# Substitutions in a nanobody designed against MoaE

The target is the archaeal molybdenum cofactor biosynthesis protein MoaE: MIALRRTRIDVEAVLDTVRRQDAGAVAVFLGTVRADPGVRALDYEVFGPMARAKLREVADAARARFGVLAMSIVHRLGHVPLGEDAVVIACSAPHRAAAFEACAWTMDEVKRIVPIWKSELPPSPAKARARKRRKDRAGPRRPRASPPRRG

The starting nanobody is: QVQLQESGGGLVQAGGSLRLSCTASGRTSDTTFYGWFRQAPGKEREFVATVLTIGGSTDYADSVKGRFTISRDNAKNTVYLQMNSLKPEDTAVYYCAAIVADPDSDFDNELYWGQGTQVTVSS

Co-folded model of the target and the binder:
């Protein structure tokens, strides 16, 4: 399963997509939004229409490199509250070493070549204005790479 | 932090050409993508073109395919947008953007914007 979705990720459903009778191991990475100072939530968007194609390229490369049997990558877009999953990577292999290595490598590659980016949702209007003034050479708000997700 | 500075905007007649430049400075080694967006008066900012820093893969909005070309000069930390066969509907403020790996995150990247450069295409 390769998906970009604007709803909460069903982790059990993602795991089911990689279960195989010939798989002795399933490895999972959950990228969760942590409680950093000044962060209430994160907002995820994509940079152009290529994001899903790049996710598939990463998954195909992981299969070729590590010999995994199945691979799923699901990234959430839009508003993601603290403690919720922004990304789920699941892979299956005959043995645990390939599953863990592929899972870790896949997250590194998604970060490196998939055009997904975050912005921090501020805890107050005063903090949002201070951050905007320090960064604001581009105008009053950041553009979206796709149609507004709350439209 | 990455700072982006656009240049090369101006007034041009329909059918003409312009080349925009965007020079990046600061923490440029963590930049994964460069791109161009544009915003016309009364419209939302829209995607124009992007280039992946590793391998050089590109993508374009349908409205500019075949007319615009994004390219990079790695030695100068500069990205270009060659705009040919310009139309009045290409009139907008053009913004350079960069996706930069967040070193404090195992999976996240951040977006940085330039200040914008005006492109006006007259009939």
């Amino acid at each position: 399963m390769i998906a970009l979705r604007r709803t909460r990720i069903d982790v059990e459903a993602v795991l089911d997509t990689v279960r195989r009778q010939d798989a002795g191991a399933v490895a999972v990475f959950l990228g969760t939004v942590r409680a950093d100072p000044g962060v209430r939530a994160l907002d995820y968007e994509v940079f152009g229409p290529m994001a899903r194609a790049k996710l598939r390229e990463v998954a195909d490369a992981a299969r070729a490199r590590f010999g995994v049997l199945a691979m799923s990558i699901v990234h959430r877009l839009g508003h993601v509250p603290l403690g919720e999953d922004a990304v789920v990577i699941a892979c299956s292999a005959p043995h645990r070493a390939a599953a863990f290595e592929a899972c870790a490598w896949t997250m590194d590659e998604v970060k490196r070549i998939v055009p997904i980016w975050k912005s921090e949702l501020p805890p107050s209007p005063a903090k949002a204005r201070a951050r905007k003034r320090r960064k604001d050479r581009a105008g009053p708000r950041r553009p979206r790479a796709s149609p507004p997700r709350r439209g | 932090q990455v700072q982006l500075q656009e240049s090369g905007g101006g007034l041009v007649q329909a059918g003409g050409s312009l080349r925009l430049s965007c020079t990046a400075s600061g923490r440029t080694s963590d930049t994964t993508f460069y791109g161009w967006f544009r915003q016309a008066p009364g419209k939302e900012r829209e995607f124009v073109a992007t280039v992946l820093t590793i391998g050089g893969s590109t993508d374009y909005a349908d409205s500019v395919k075949g007319r615009f070309t994004i390219s990079r000069d790695n030695a100068k930390n500069t990205v270009y947008l060659q705009m040919n066969s310009l139309k009045p509907e290409d009139t907008a403020v053009y913004y350079c953007a960069a996706i930069v790996a967040d070193p404090d995150s195992d999976f996240d990247n951040e977006l940085y914007w330039g200040q914008g450069t005006q492109v006006t295409v007259s009939s």

The site combines a hydrophobic patch around the target's F47, P115 and W117, a helix bearing K111, R112 and I113, and a strand surface that includes F29, G31, Y44 and V87, with K118 nearby. The nanobody reaches it with all three CDR loops and part of its framework. Residues are numbered sequentially along each chain, without an antibody numbering scheme.

Every structure and outcome here is computed, with effects inferred by comparing predicted interfaces rather than measured. Each round alters the incumbent, the best design so far, and is judged against it. Substitutions always refer to the nanobody.

Round 1. With I99F and L111G, predicted binding comes out weaker than for the incumbent. Both original CDR3 side chains rest against the target's F47 and W117, and I99 also reaches P115. Phenylalanine keeps only W117, while glycine gives up both rings and forms a backbone hydrogen bond to the target's R137 as the pose shifts. Thinner coverage of the hydrophobic patch is a likely cost. The starting design stays.

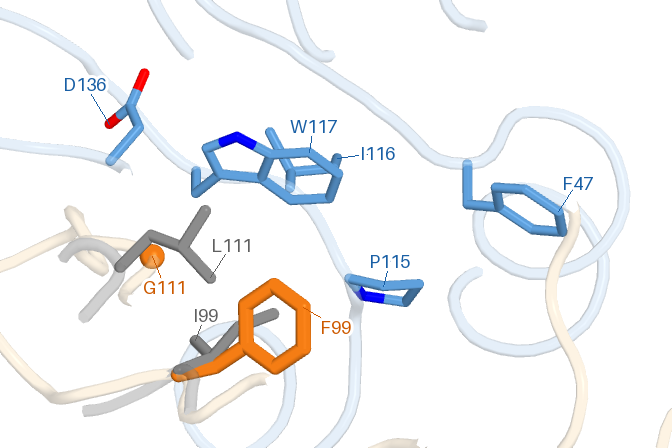
L111G and I99F beside the target's F47, P115 and W117, with old side chains in gray, new ones in orange and target residues in blue. Each close-up shows one of several predicted models, with close polar atoms joined by dashes; the description keeps to bonds found in a majority of the models.

Round 2. For I54W and D108R, the model expects binding to fall sharply. In the incumbent, I54 leans on the target's R112, and D108 hydrogen-bonds to its Y44 and forms a salt bridge with its K118. The variant cannot be placed reliably, so its contacts are unknown. A positive arginine facing K118 is a plausible problem, though the bulky tryptophan may also contribute. Neither is kept.

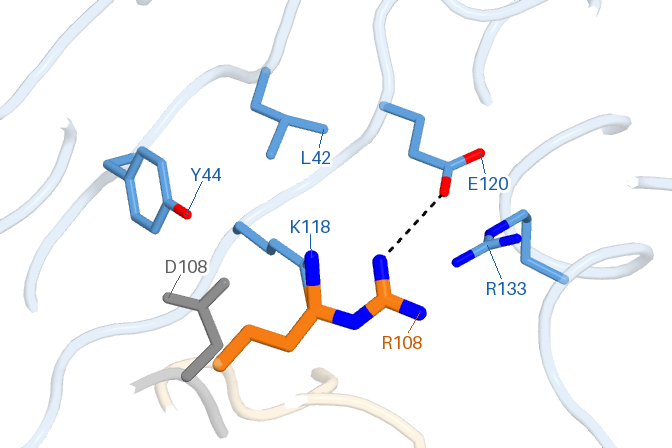
D108R with the target's L42, Y44, K118 and E120.

Round 3. Once F33W, Y34M and G55D are in the sequence, predicted affinity is higher. In CDR1, W33 retains contact with the target's F47, M50, I113 and P115, trades V114 for K54, and hydrogen-bonds to the backbone of I113, which phenylalanine's ring cannot do. M34 only grazes the target's F47, as tyrosine did, and D55 brushes K54 where glycine had no steady partner. Tryptophan offers the clearest explanation, but its effect is not isolated. All three carry forward.

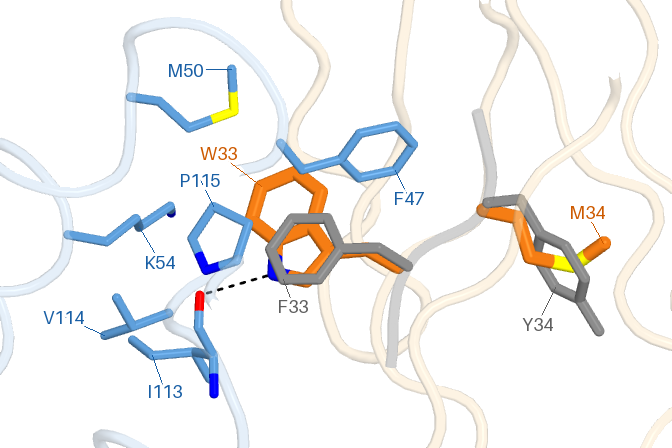
F33W and Y34M near the target's F47, M50, K54, I113 and P115.

Round 4. With T32N, L52F and I99M, modelled binding comes out stronger. Where T32 simply lay against the target's R112, asparagine hydrogen-bonds to that residue's backbone. F52 keeps leucine's contact with I113, and flexible M99 still spans the target's F47, P115 and W117. The pose adjusts, bringing the nanobody's D102 against K118 and its framework W113 against W117. The new bond and altered fit may both help, and this design becomes the incumbent.

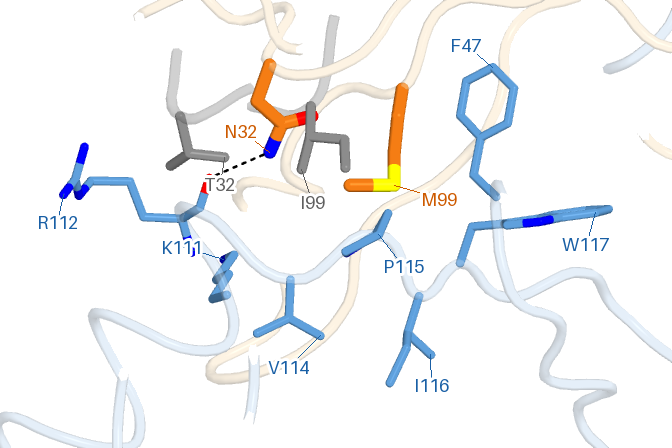
I99M and T32N with the target's F47, R112, P115 and W117.

Round 5. For W33F, M99I and E110V, the model expects binding to fall. Reverting position 33 removes the hydrogen bond to the target's I113 backbone, while I99 touches the same residues as methionine. V110 stays against K118 but lacks glutamate's salt bridge to the target's R131. The nanobody's W113 also leaves W117. Any of these losses could matter, and the incumbent stands.

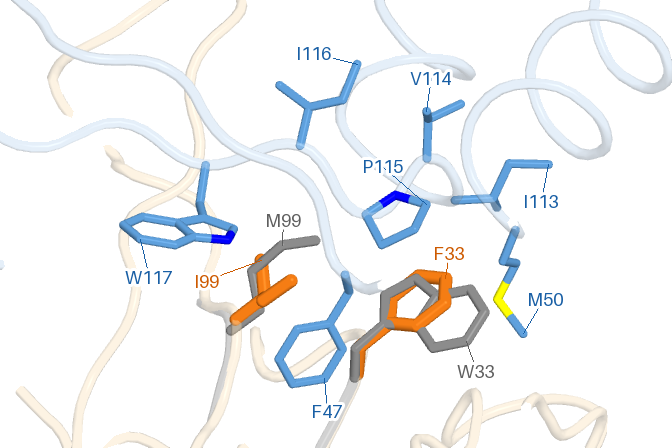
W33F and M99I among the target's F47, M50, I113, P115 and W117.

Round 6. Once D106N, F107Y and L111N are in place, predicted affinity is much lower. Position 106 remains peripheral. Y107 keeps phenylalanine's contacts on the strand surface and adds hydrogen bonds to the target's Y44 and T32 backbone. N111, however, loses leucine's contact with the target's F47, and the pose moves. A polar group may suit that patch poorly, and the extra hydrogen bonds do not rescue the combination, which is dropped.

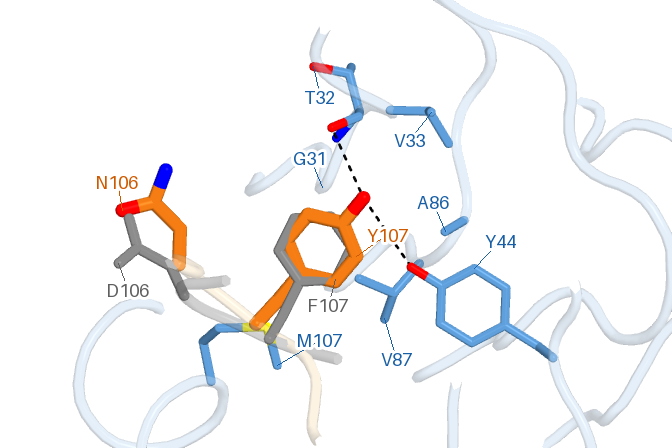
F107Y and D106N near the target's G31, T32, Y44, V87 and M107.

Round 7. With W33F, M34Y and M99I, predicted binding comes out far weaker. In a shifted pose, F33 loses the backbone hydrogen bond and also contact with the target's F47, M50 and K54. I99 keeps methionine's partners, and Y34 has no steady target contact. The drop exceeds that of round 5, which shares two of these reversions. Position 34 may help orient CDR1, although the two variants also differ at 110. Nothing is kept.

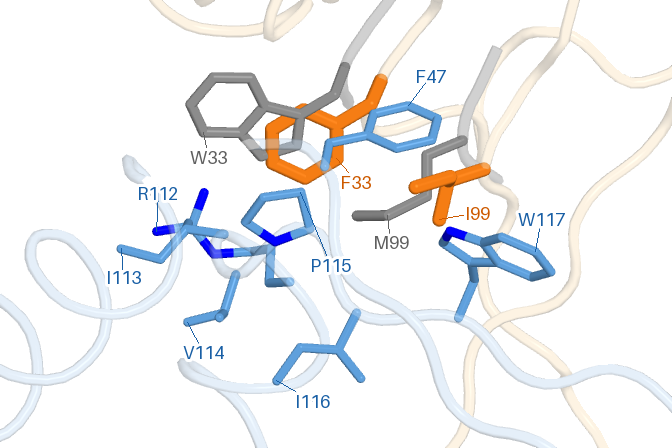
W33F and M99I with the target's F47, I113, V114, P115 and W117.

Round 8. For M34Y, N109W and E110W, the model expects a steep fall in binding. Position 34 remains marginal. W109 preserves asparagine's hydrogen bonds to the backbone of the target's K111 and K118 and adds contact with K111, R112 and W117. W110 lies against K118 and S119 but forfeits the R131 salt bridge. The contacts do not readily explain so large a drop, and the incumbent stays.

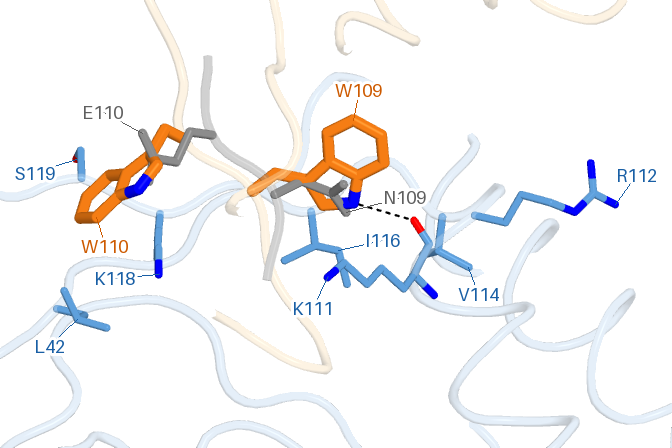
N109W and E110W beside the target's K111, R112, K118 and S119.

Round 9. Once A101L, D102E and D108Y are introduced, predicted affinity is much lower. L101 reaches the target's R112, where alanine only skimmed K111. But both aspartates' salt bridges to K118 disappear, even though E102 keeps its negative charge, and Y108 loses the hydrogen bond to the target's Y44. As the pose shifts, the nanobody's D104 releases the target's R34 and D106 pairs with it instead. This polar network seems to depend on geometry as well as charge. The variant is set aside.

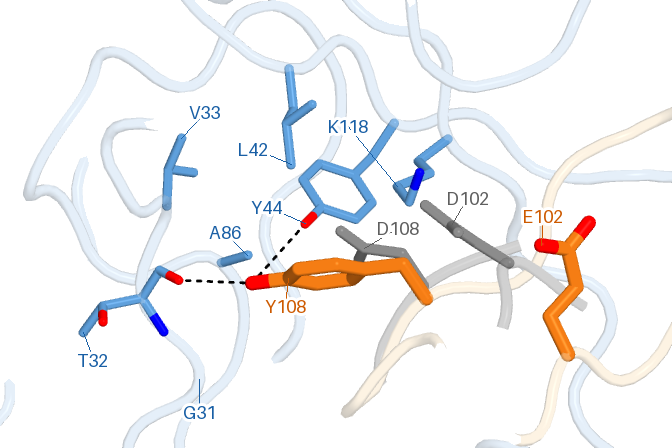
D108Y and D102E with the target's L42, Y44 and K118.

Round 10. With S57N, D106E and E110S, modelled binding comes out weaker. Positions 57 and 106 hardly touch the target before or after. Serine at 110 loses the R131 salt bridge and only brushes the target's W117 and K118, where glutamate lay firmly against K118. That reduced contact may contribute, along with a shift in pose. The incumbent is unchanged.

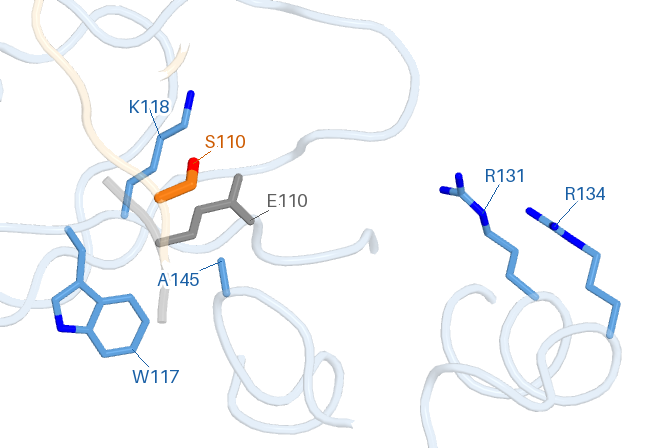
E110S near the target's W117, K118 and R131.

Round 11. For N32W, F107Y and L111Q, the model expects binding to fall a long way. W32 rests on the target's R112 without asparagine's backbone hydrogen bond. Y107 again bonds to the target's T32 backbone, while Q111 keeps W117 but loses the target's F47 in a shifted pose. This echoes round 6, but both rounds pair Y107 with a polar residue at 111, so their effects cannot be separated. None carries forward.

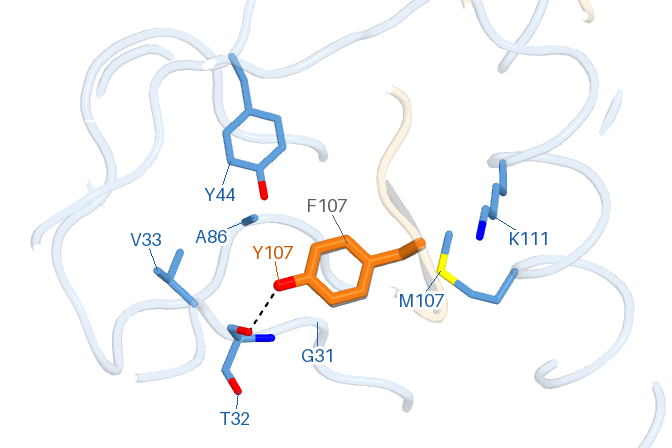
F107Y with the target's G31, T32, Y44, A86 and M107.

Round 12. Once W33Q and F107M are in the sequence, predicted affinity is far lower. Glutamine only skims the target's F47 and P115 and loses the I113 backbone bond. Methionine stays on the strand surface, exchanging the target's F29 for A86. The pose moves, and the nanobody's D59 loses its hydrogen bond to the M50 backbone. Removing the broad aromatic face at 33 looks the likelier cause. The incumbent remains.

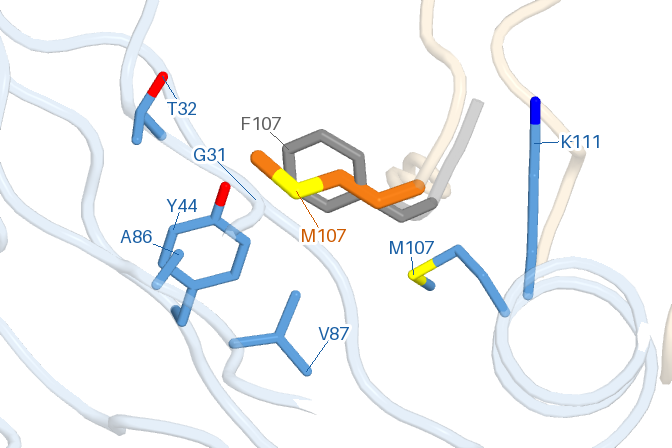
F107M among the target's G31, T32, A86, V87 and M107.

Round 13. With D102S, D106Y and E110D, predicted binding comes out weaker. S102 keeps its backbone hydrogen bond to the target's K111 but loses the K118 salt bridge, while D110 pairs with K118 in place of glutamate's partner, R131. Previously peripheral, position 106 now lays a tyrosine against the target's R34, and the nanobody's D104 loses its bonds to that arginine. The new contacts apparently do not repay the old ones, and the variant is dropped.

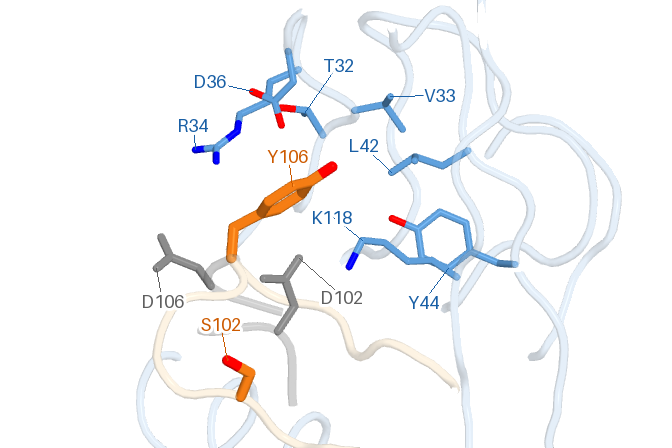
D106Y and D102S near the target's R34, D36, Y44 and K118.

Round 14. For F107I and E110V, the model expects binding to rise. I107 keeps contact with the target's F29, G31, V87 and M107, giving up only T32. V110 stays against K118 without the R131 salt bridge, so that bridge appears dispensable. No contact is gained, which leaves the improvement unexplained, though a compact, branched side chain may fit the strand surface better. E110V also appeared in the weaker round 5 design, so neither substitution can claim the gain alone. Both enter the incumbent.

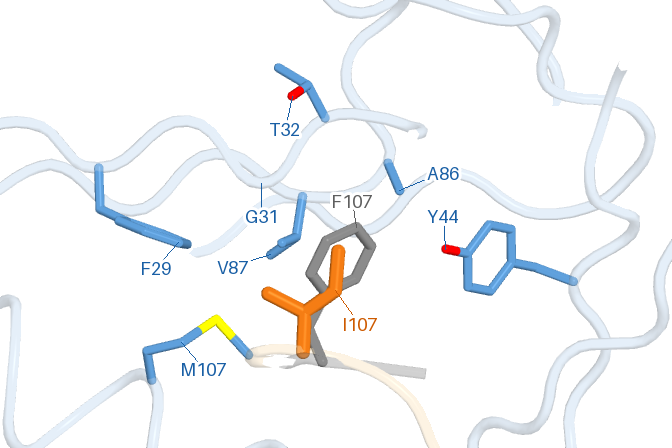
F107I with the target's F29, G31, T32, V87 and M107.

Round 15. Once S57T, S105N and D106T are in place, predicted affinity is lower. T57 makes firmer contact with the target's M50 than serine did, N105 preserves the backbone hydrogen bond to K111, and T106 stays at the margin. These small contact changes do not explain the decline, and the incumbent holds.

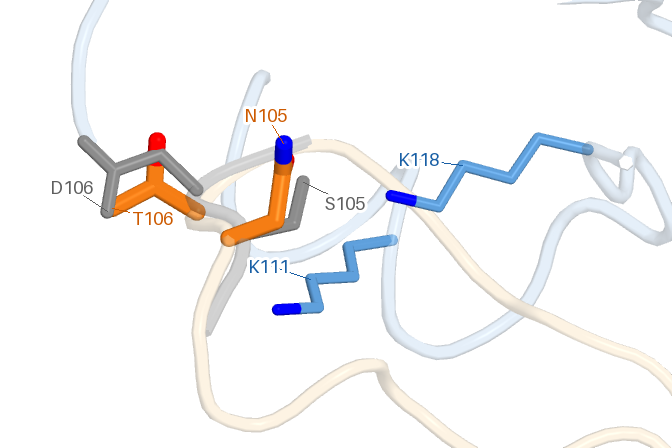
S105N and D106T beside the target's K111 and K118.

The best design comes from round 14 and carries T32N, F33W, Y34M, L52F, G55D, I99M, F107I and E110V. Its interface is modelled with confidence, and its predicted binding is far stronger than that of the starting nanobody.

Its sequence is: QVQLQESGGGLVQAGGSLRLSCTASGRTSDTNWMGWFRQAPGKEREFVATVFTIDGSTDYADSVKGRFTISRDNAKNTVYLQMNSLKPEDTAVYYCAAMVADPDSDIDNVLYWGQGTQVTVSS

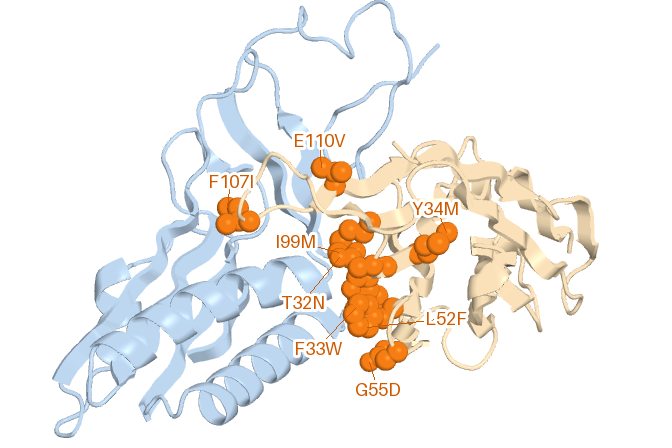
The whole final complex, with the target in pale blue, the nanobody in pale orange and side chains that differ from the start as orange spheres.

Since every round combines substitutions, the lessons are inferences. The predictions favor hydrophobic cover over the target's F47, P115 and W117, supplied by the nanobody's W33, M99 and L111 with help from framework aromatics. They favor hydrogen-bond donors at 32 and 33 that reach the backbone of the target's R112 and I113, and a branched hydrophobic residue at 107 against its F29, G31, V87 and M107. Around the target's K118, they favor aspartates at 102 and 108 and the backbone pairing made by N109, with valine accepted at 110.

The changes to avoid, as predicted in these combinations, are glycine or polar residues at 111, replacing W33, restoring tyrosine at 34, disturbing either aspartate at K118, and adding bulky aromatics at 107, 109 or 110 just to gain contacts.